User: The target is the RNA polymerase sigma factor YlaC from Corynebacterium.

Target sequence: MSTPSADDQRQFTLTYNETYTKVLAYLRRRSDADTAADLTAEVFVRAWRSREALWDAKHELAWLYGVARNVLLEFYRQRDHDQQGISALEGGASTQRTGGLPQVEHAAPDVTASVDSALDISRTLTSLTRSDQELLTLHAWEGLDAPQIAEVLGIAPGTARVHLHRARSRLAGALAGTPQTHYGSKATR

Starting binder: MSLELFFFRAAVITNLEVMEERAPSEEKKEMTREFKEYIKNKDFSSKEEMLEALQEFLEKLAQ

This is the structural model for those sequences.
């Protein structure tokens, strides 16, 4: 481990102050307030240990979100392991099906007037891979562009760009349509 | 927030982003931007609650 300097500490403090709230929000959206606080602390412990990589990163915040993602995945893996150890009943049915995605419930169609838009959004989400769903959340919640998403997820920037464009295009019709359609559409009702 | 609601809100936010880009006036653009931030920050308990808010917004936008 390199010997930290006062300059290192000052530079890291600036990064911490600029990014702490964003990292906490990322984790809270994907867990809960108490878990997020603990995991945020772990993120910055790791970031300090790897501070030279942080400072060499093309996108410091995206690099930190990548660390946060790893910390979060480790947390859920450990929780699943502990749950198997505590609850014998659920060990057989739990996580290692082929699986992946928790089954999105395909609810019976909800027939209220606003429901057509909700059904379209739900169908579009179900059609995306889990990776593309995560990519969508990084864009929507964290405001990341394609190069930043690529860094968080460890995929090629071109892949992130194509998948983000496709996901956005598929979702655009569920509520928005053309601007005239939505902005002036009170026809019929 | 449930996992389903988390992803559903992300999809709604994405739709609102596209609507904001296509807004026909600065007034509508700002209304849409403000509503997008509201959806991001409000603690919704269900999809139904969010859809009610969305419908109210779309009705205001149509005026």
């Amino acid at each position: 481990m390199s010997t930290p300097s006062a300059d290192d500490q000052r530079q890291f403090t600036l990064t911490y102050n600029e990014t702490y709230t964003k990292v906490l929000a990322y984790l809270r959206r994907r867990s809960d307030a108490d878990t997020a606080a603990d995991l945020t602390a772990e993120v910055f412990v790791r970031a300090w240990r790897s501070r030279e990589a942080l400072w060499d990163a093309k996108h410091e915040l995206a690099w930190l979100y990548g660390v946060a993602r790893n910390v979060l995945l480790e947390f859920y893996r450990q929780r699943d392991h502990d749950q198997q150890g505590i609850s014998a009943l659920e060990g057989g049915a739990s996580t290692q099906r082929t699986g992946g995605l928790p089954q999105v419930e395909h609810a019976a169609p909800d027939v209220t007037a606003s429901v057509d838009s909700a059904l379209d959004i739900s169908r579009t989400l179900t059609s995306l891979t889990r990776s593309d769903q995560e990519l969508l959340t990084l864009h929507a919640w964290e405001g990341l562009d394609a190069p930043q998403i690529a860094e968080v997820l460890g995929i090629a920037p071109g892949t992130a760009r194509v998948h983000l464009h496709r996901a956005r295009s598929r979702l655009a019709g569920a509520l928005a349509g053309t601007p005239q359609t939505h902005y002036g559409s009170k026809a019929t009702r | 927030m449930s996992l389903e609601l988390f992803f559903f809100r992300a999809a709604v936010i994405t739709n609102l982003e596209v609507m904001e880009e296509r807004a026909p006036s600065e007034e509508k653009k700002e209304m849409t931007r403000e509503f997008k931030e509201y959806i991001k920050n409000k603690d919704f308990s269900s999809k139904e609650e969010m859809l009610e808010a969305l419908q109210e917004f779309l009705e205001k936008l149509a005026q």

Advisor: Every structure and binding outcome here is predicted, not measured.

User: In the binder's first helix, Phe6 lies against the target's Arg29, Arg30, Thr137 and Trp141, and Arg9 against Trp141; loop residue Ser25 makes no lasting contact. True or false: Phe6→Met + Arg9→Lys + Ser25→Thr would cost some binding.

Advisor: True, predicted binding drops, so the starting design remains the parent. The variant has no reliable placement, leaving the cause unclear.

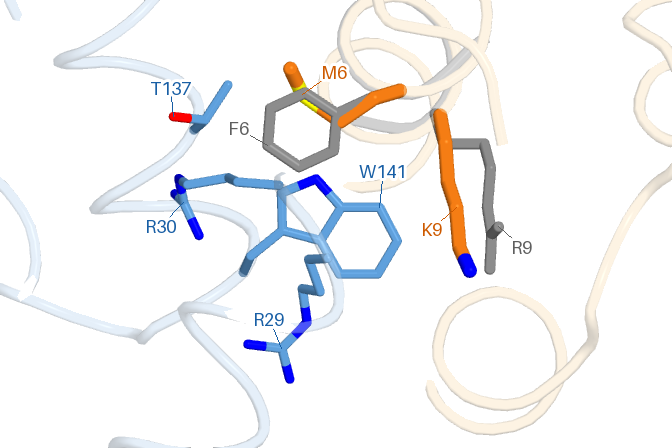
Phe6→Met and Arg9→Lys, overlaid on the parent's pose near Arg29, Arg30, Thr137 and Trp141, with old side chains gray, new ones orange and target residues blue. Only one of the repeated predictions is pictured each time, with dashes for its possible hydrogen bonds; the text follows the consensus of the predictions, so the two can differ.

User: Binder Phe7 meets the target's Leu125, Gln133 and Thr137, while Asn15 contacts Leu171 and Leu175 and hydrogen-bonds to Leu171's backbone. With Phe6→Met + Phe7→Val + Asn15→Ile, is binding tightened or loosened?

Advisor: Loosened, by the look of the prediction. The docking is uncertain, and no single mutation can be blamed.

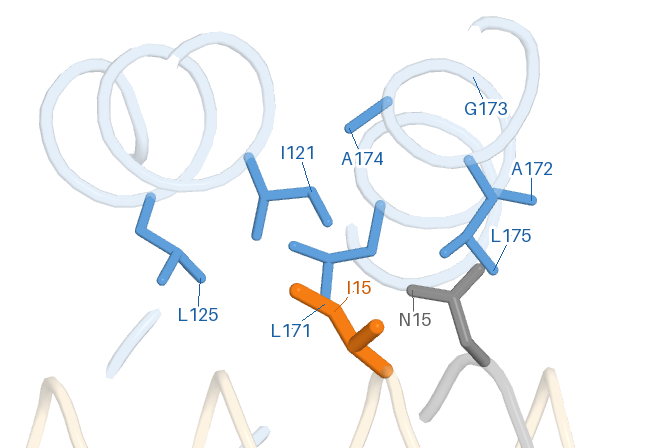
Asn15→Ile near the target's Ile121, Leu171 and Leu175.

User: Thr32, in the binder's second helix, hydrogen-bonds to the target's Tyr183. Assuming Phe7→Gln + Asn15→Val + Thr32→Gln were built, would it beat the parent?

Advisor: Most likely, yes, and it becomes the parent. The binder shifts: Gln7 only grazes Phe7's partners, several Tyr183 contacts disappear, and Phe8 reaches the target's Ser122. Val15 loses the hydrogen bond but stays against both leucines, which may prefer a nonpolar neighbor.

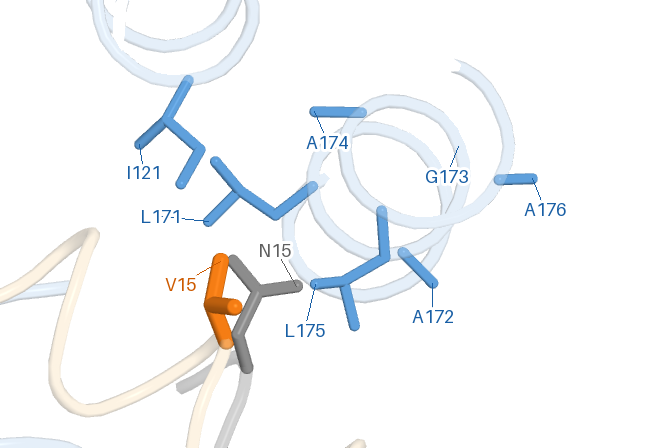
Asn15→Val near the target's Leu171 and Leu175.

User: Binder Ala10 rests on the target's Thr137. In the third helix, Leu51 meets the target's Ala118 and Glu59 has no regular partner. Is Ala10→Ile + Leu51→Gln + Glu59→Lys worth pursuing?

Advisor: No, it is predicted to bind worse, with no dependable pose. Isoleucine may crowd a spot that fits alanine, though it isn't tried alone.

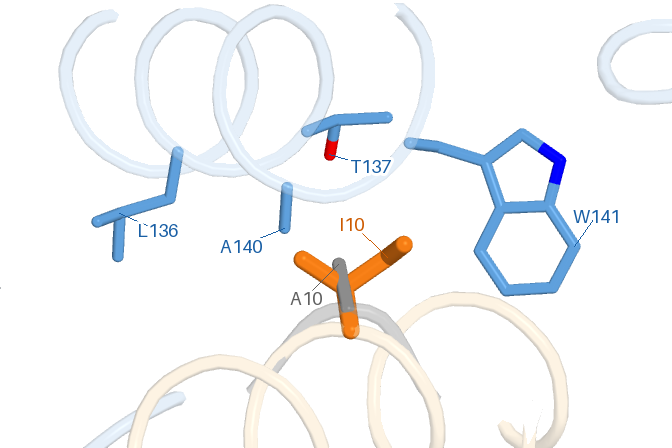
Ala10→Ile near the target's Leu136, Thr137, Ala140 and Trp141.

User: Lys40, in the binder's second helix, leans on the target's Trp141. Does Lys40→Glu sacrifice binding strength?

Advisor: Yes, predicted strength falls sharply, and the binder no longer docks convincingly. An indole ring probably suits lysine's long, positively tipped chain better than a shorter, negative one.

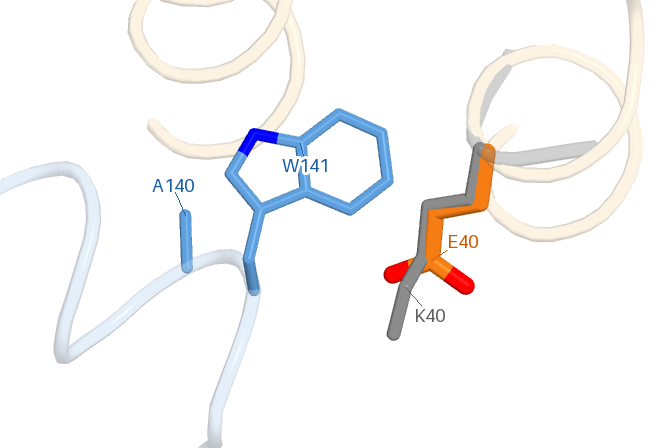
Lys40→Glu, overlaid on the parent's pose near the target's Ala140 and Trp141.

User: Binder Phe6 and Arg9 keep their partners, Ala11 contacts the target's Leu171, and third-helix Leu54 grazes its Ile121. True or false: Phe6→Tyr + Arg9→Tyr + Ala11→Val + Leu54→Ala would cost some binding.

Advisor: True, the predicted loss is large. No trustworthy pose emerges, but added bulk along the first helix might prevent a close fit.

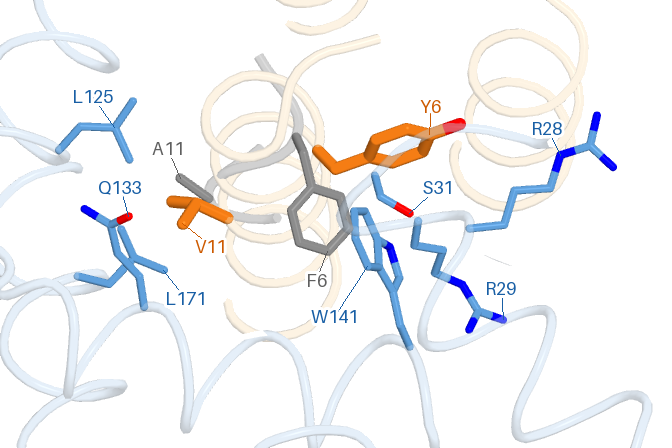
Phe6→Tyr and Ala11→Val near the target's Arg29, Leu125, Trp141 and Leu171.

User: Binder Ile13 lies against the target's Ala140 and Trp141, Arg22 skims Ala172, and Lys40 still meets Trp141. With Ile13→Met + Arg22→Gln + Lys40→His, is binding tightened or loosened?

Advisor: Loosened, according to the prediction. The placement is unreliable, though disturbing two of Trp141's partners at once is a plausible cause.

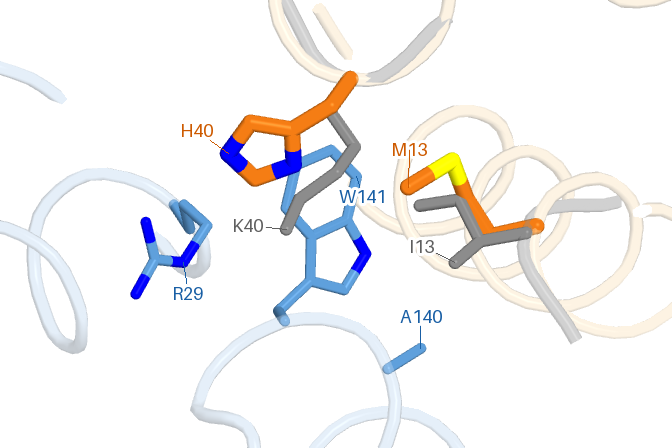
Ile13→Met and Lys40→His, overlaid on the parent's pose near the target's Ala140 and Trp141.

User: Binder Gln7 only brushes the target's Leu125, Gln133 and Thr137. Assuming Gln7→Val were built, would it beat the parent?

Advisor: Most likely, yes, so it is carried forward. Val7 settles against Leu125 and Gln133, and a compact hydrophobic group probably suits that leucine better than an amide. Valine also appeared in the unsuccessful second variant, but with different companions.

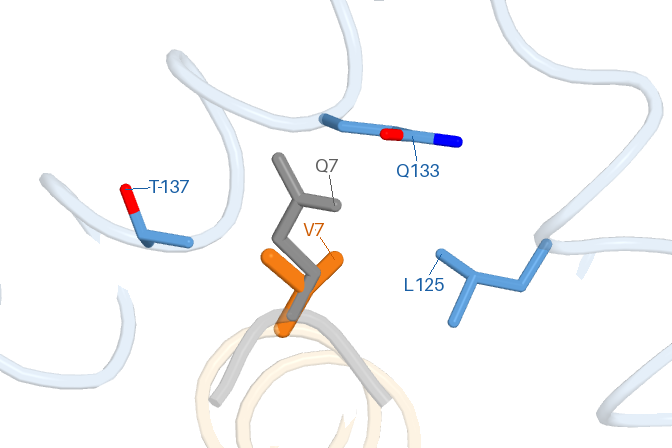
Gln7→Val near the target's Leu125, Gln133 and Thr137.

User: Lys29, in the binder's second helix, has no consistent target contact. Is Lys29→Arg worth pursuing?

Advisor: Not for binding, which is predicted to be about unchanged, so the parent stays. Arginine keeps the charge and likewise finds no partner.

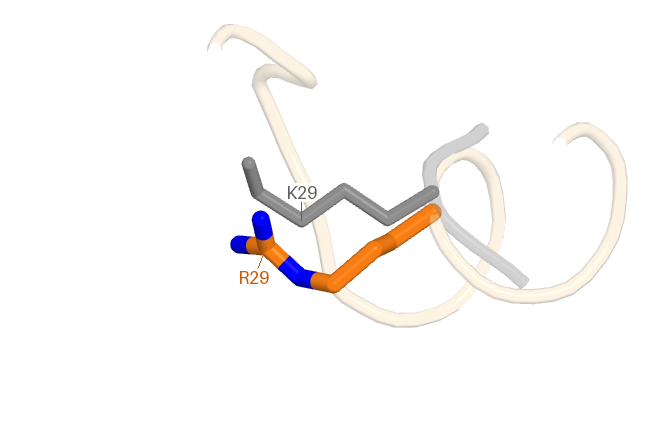
Lys29→Arg, with no target residue close enough to draw.

User: Binder Glu17 hydrogen-bonds to the target's His139 and forms a salt bridge with Arg168. Val7 meets Leu125 and Gln133, while binder Leu54 and Leu58 graze Ile121 and Leu175, respectively. Does Val7→Thr + Glu17→Gln + Leu54→Met + Leu58→Asp sacrifice binding strength?

Advisor: Yes, predicted strength is sacrificed. Thr7 and Met54 keep the old contacts, and Asp58 skims the target's Ser114 instead. Neutral Gln17 holds the hydrogen bond but loses the salt bridge, one likely contributor.

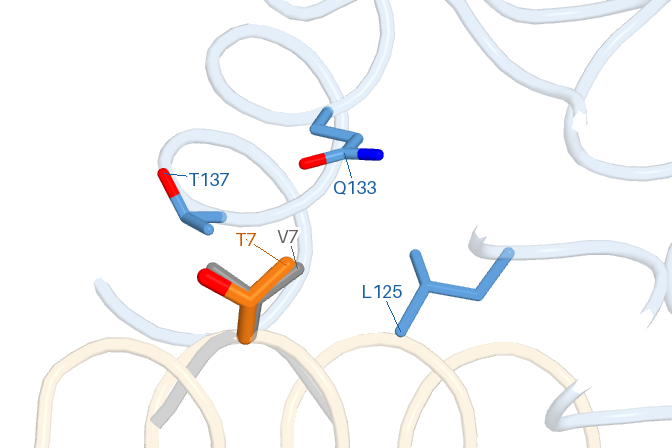
Val7→Thr near the target's Leu125, Gln133 and Thr137, with the parent overlaid on the new pose.

User: Binder Leu3 and Lys29 lack stable contacts, Val15 meets the target's Leu171 and Leu175, and Lys40 now just brushes Ala140 and Trp141. True or false: Leu3→Tyr + Val15→Ile + Lys29→Arg + Lys40→Phe would cost some binding.

Advisor: False; it gains predicted binding and becomes the parent. Tyr3 lies against the target's Arg130 and hydrogen-bonds to Gln133. Ile15 also reaches Ile121, Phe40 rests on Trp141, and binder Met19 gains contact with Tyr183. Fuller hydrophobic and aromatic packing probably helps, while binder Arg29 still has no partner.

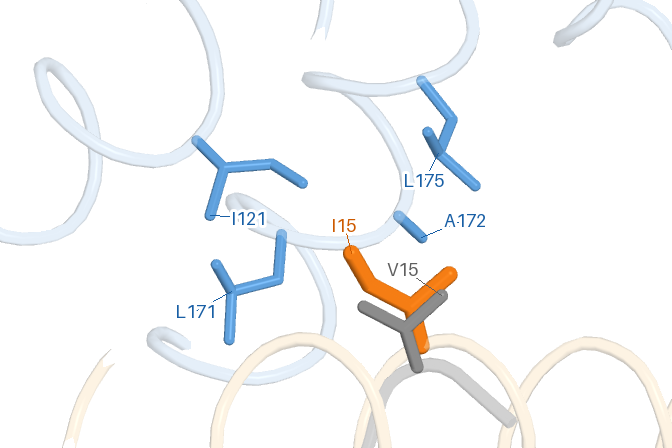
Val15→Ile near the target's Ile121, Leu171 and Leu175.

User: Binder Ala11 contacts the target's Leu125 and Leu171, Gln32 now hydrogen-bonds to Tyr183, and third-helix Lys47 grazes Ser122. With Ala11→Gly + Gln32→Thr + Lys47→Asp, is binding tightened or loosened?

Advisor: Tightened, by the look of the prediction, making this the parent. Gly11 only skims the target's leucines and Asp47 has no lasting contact. Thr32 keeps the Tyr183 bond, and Met19's backbone adds another. Glycine might let the helix sit closer, but the credit can't be assigned.

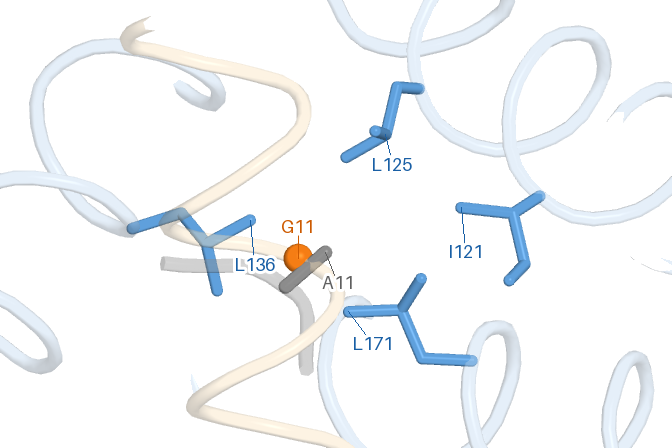
Ala11→Gly near the target's Leu125, Leu136 and Leu171.

User: Binder Tyr3 engages the target's Arg130 and Gln133, third-helix Leu61 touches Tyr183, and Glu4 and Glu48 have no regular partners. Assuming Tyr3→His + Glu4→Ser + Glu48→Asp + Leu61→Trp were built, would it beat the parent?

Advisor: Probably not; it is predicted to fall short. The pose shifts, and His3 hydrogen-bonds to the target's Ser122 and Thr126 instead. Ser4 and Asp48 add little. Trp61 loses Tyr183, as do Pro24 and Met19's backbone bond, which may outweigh the new bonds.

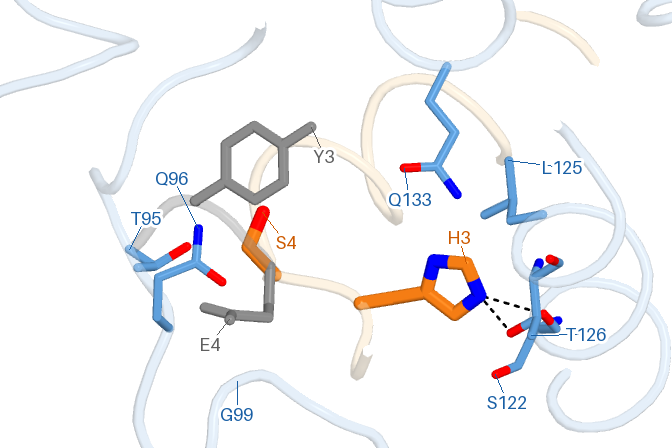
Tyr3→His and Glu4→Ser near the target's Ser122, Leu125, Thr126 and Gln133, with the parent overlaid on the new pose.

User: Binder Phe6 retains its partners, with a backbone hydrogen bond to the target's Trp141. Arg9 also meets Trp141, and second-helix Lys36 has no stable contact. Is Phe6→Met + Arg9→Lys + Lys36→Arg worth pursuing?

Advisor: Not for binding; the prediction is about even, so the parent stays. Met6 keeps all but Thr137, Lys9 still meets Trp141, and Arg36 remains unengaged, while a few contacts elsewhere lapse. The same pair at 6 and 9 was in the weaker first variant, so this parent may be more tolerant.

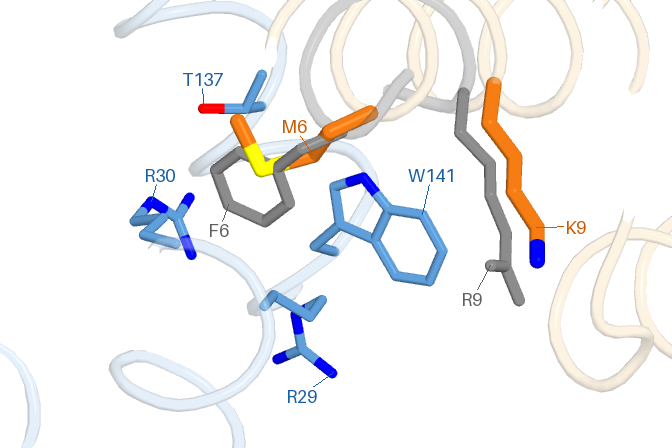
Phe6→Met and Arg9→Lys near the target's Arg29, Arg30, Thr137 and Trp141.

User: Binder Ala10 rests on the target's Thr137, Ile13 on Ala140 and Trp141, and terminal Gln63 is free. Does Ala10→Val + Ile13→Trp + Gln63→Ser sacrifice binding strength?

Advisor: Yes, heavily, in the prediction. Val10 adds Leu136 and Trp141, Trp13 keeps its neighbors, and Ser63 stays free. But the binder shifts, Tyr3 leaves Arg130, Val7 leaves Leu125, and Phe6 loses its backbone bond. The extra bulk probably pushes the helix out of position.

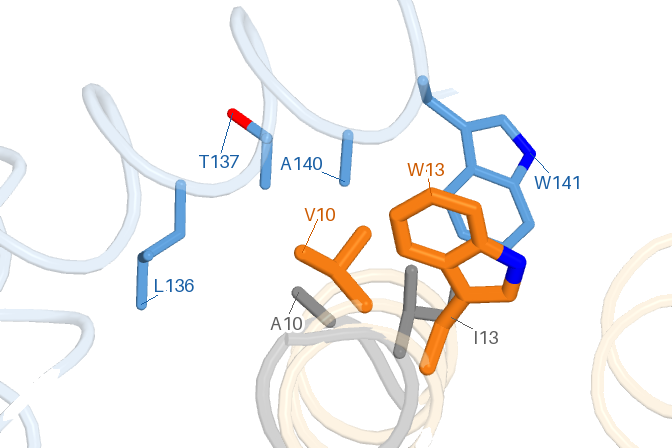
Ala10→Val and Ile13→Trp near the target's Leu136, Thr137, Ala140 and Trp141.

User: Binder Arg22 grazes the target's Ala172 and Tyr183, Phe40 meets Trp141, and Leu51 meets Ala118. True or false: Arg22→Thr + Phe40→Ala + Leu51→Gln would cost some binding.

Advisor: True, predicted binding is lost, and the parent stays. The pose moves, Thr22 loses contact, and Gln51 remains on Ala118. Ala40 hardly reaches Trp141, so losing the ring may contribute.

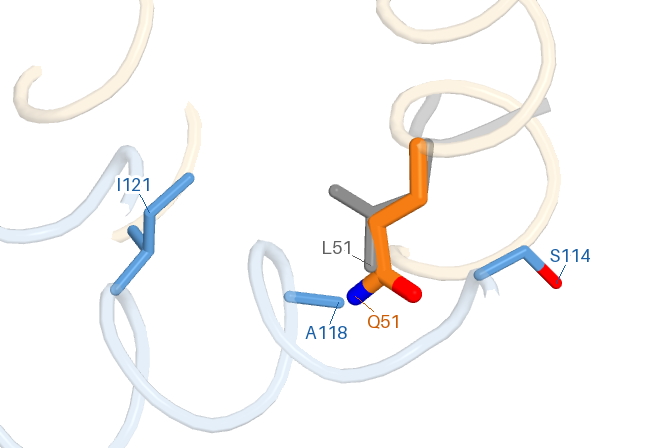
Leu51→Gln near the target's Ser114, Ala118 and Ile121.

User: Which design is best overall, and what does this target want?

Advisor: The variant made by Ala11→Gly + Gln32→Thr + Lys47→Asp is best, with a confidently modelled interface and far better predicted binding than the start.

Final binder: MSYELFVFRAGVITILEVMEERAPSEEKREMTREFKEYIFNKDFSSDEEMLEALQEFLEKLAQ

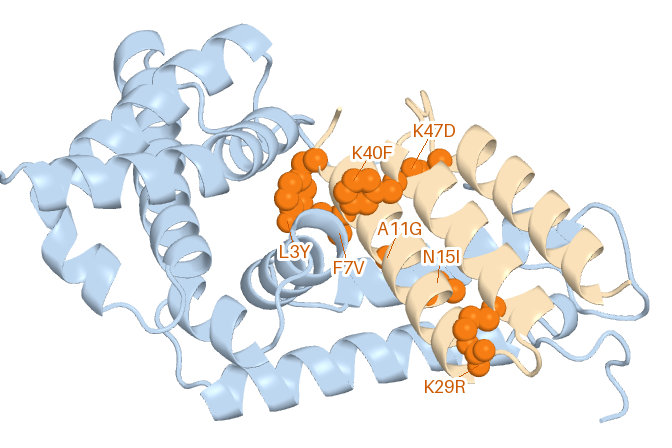
The final complex, with the target pale blue, the binder pale orange and side chains that differ from the start as orange spheres.

The binder's first helix carries most of the interface. The predictions favor hydrophobic Val7 against the target's Leu125, Ile15 against Ile121, Leu171 and Leu175, and Tyr3 by Arg130 and Gln133. They favor surrounding the target's Trp141 with binder Phe6, Arg9, Ile13 and Phe40, although methionine at 6 with lysine at 9 is tolerated in this design. The best design also pairs Glu17 and Glu21 with the target's Arg168, and hydrogen-bonds to Tyr183 through Thr32 and Met19's backbone.

The predictions argue most directly against glutamate at binder position 40. More tentatively, since those mutations come in groups, they favor keeping positions 10 and 11 small, avoiding tryptophan at 13, and preserving both the negative charge at 17 and the contacts with the target's Tyr183.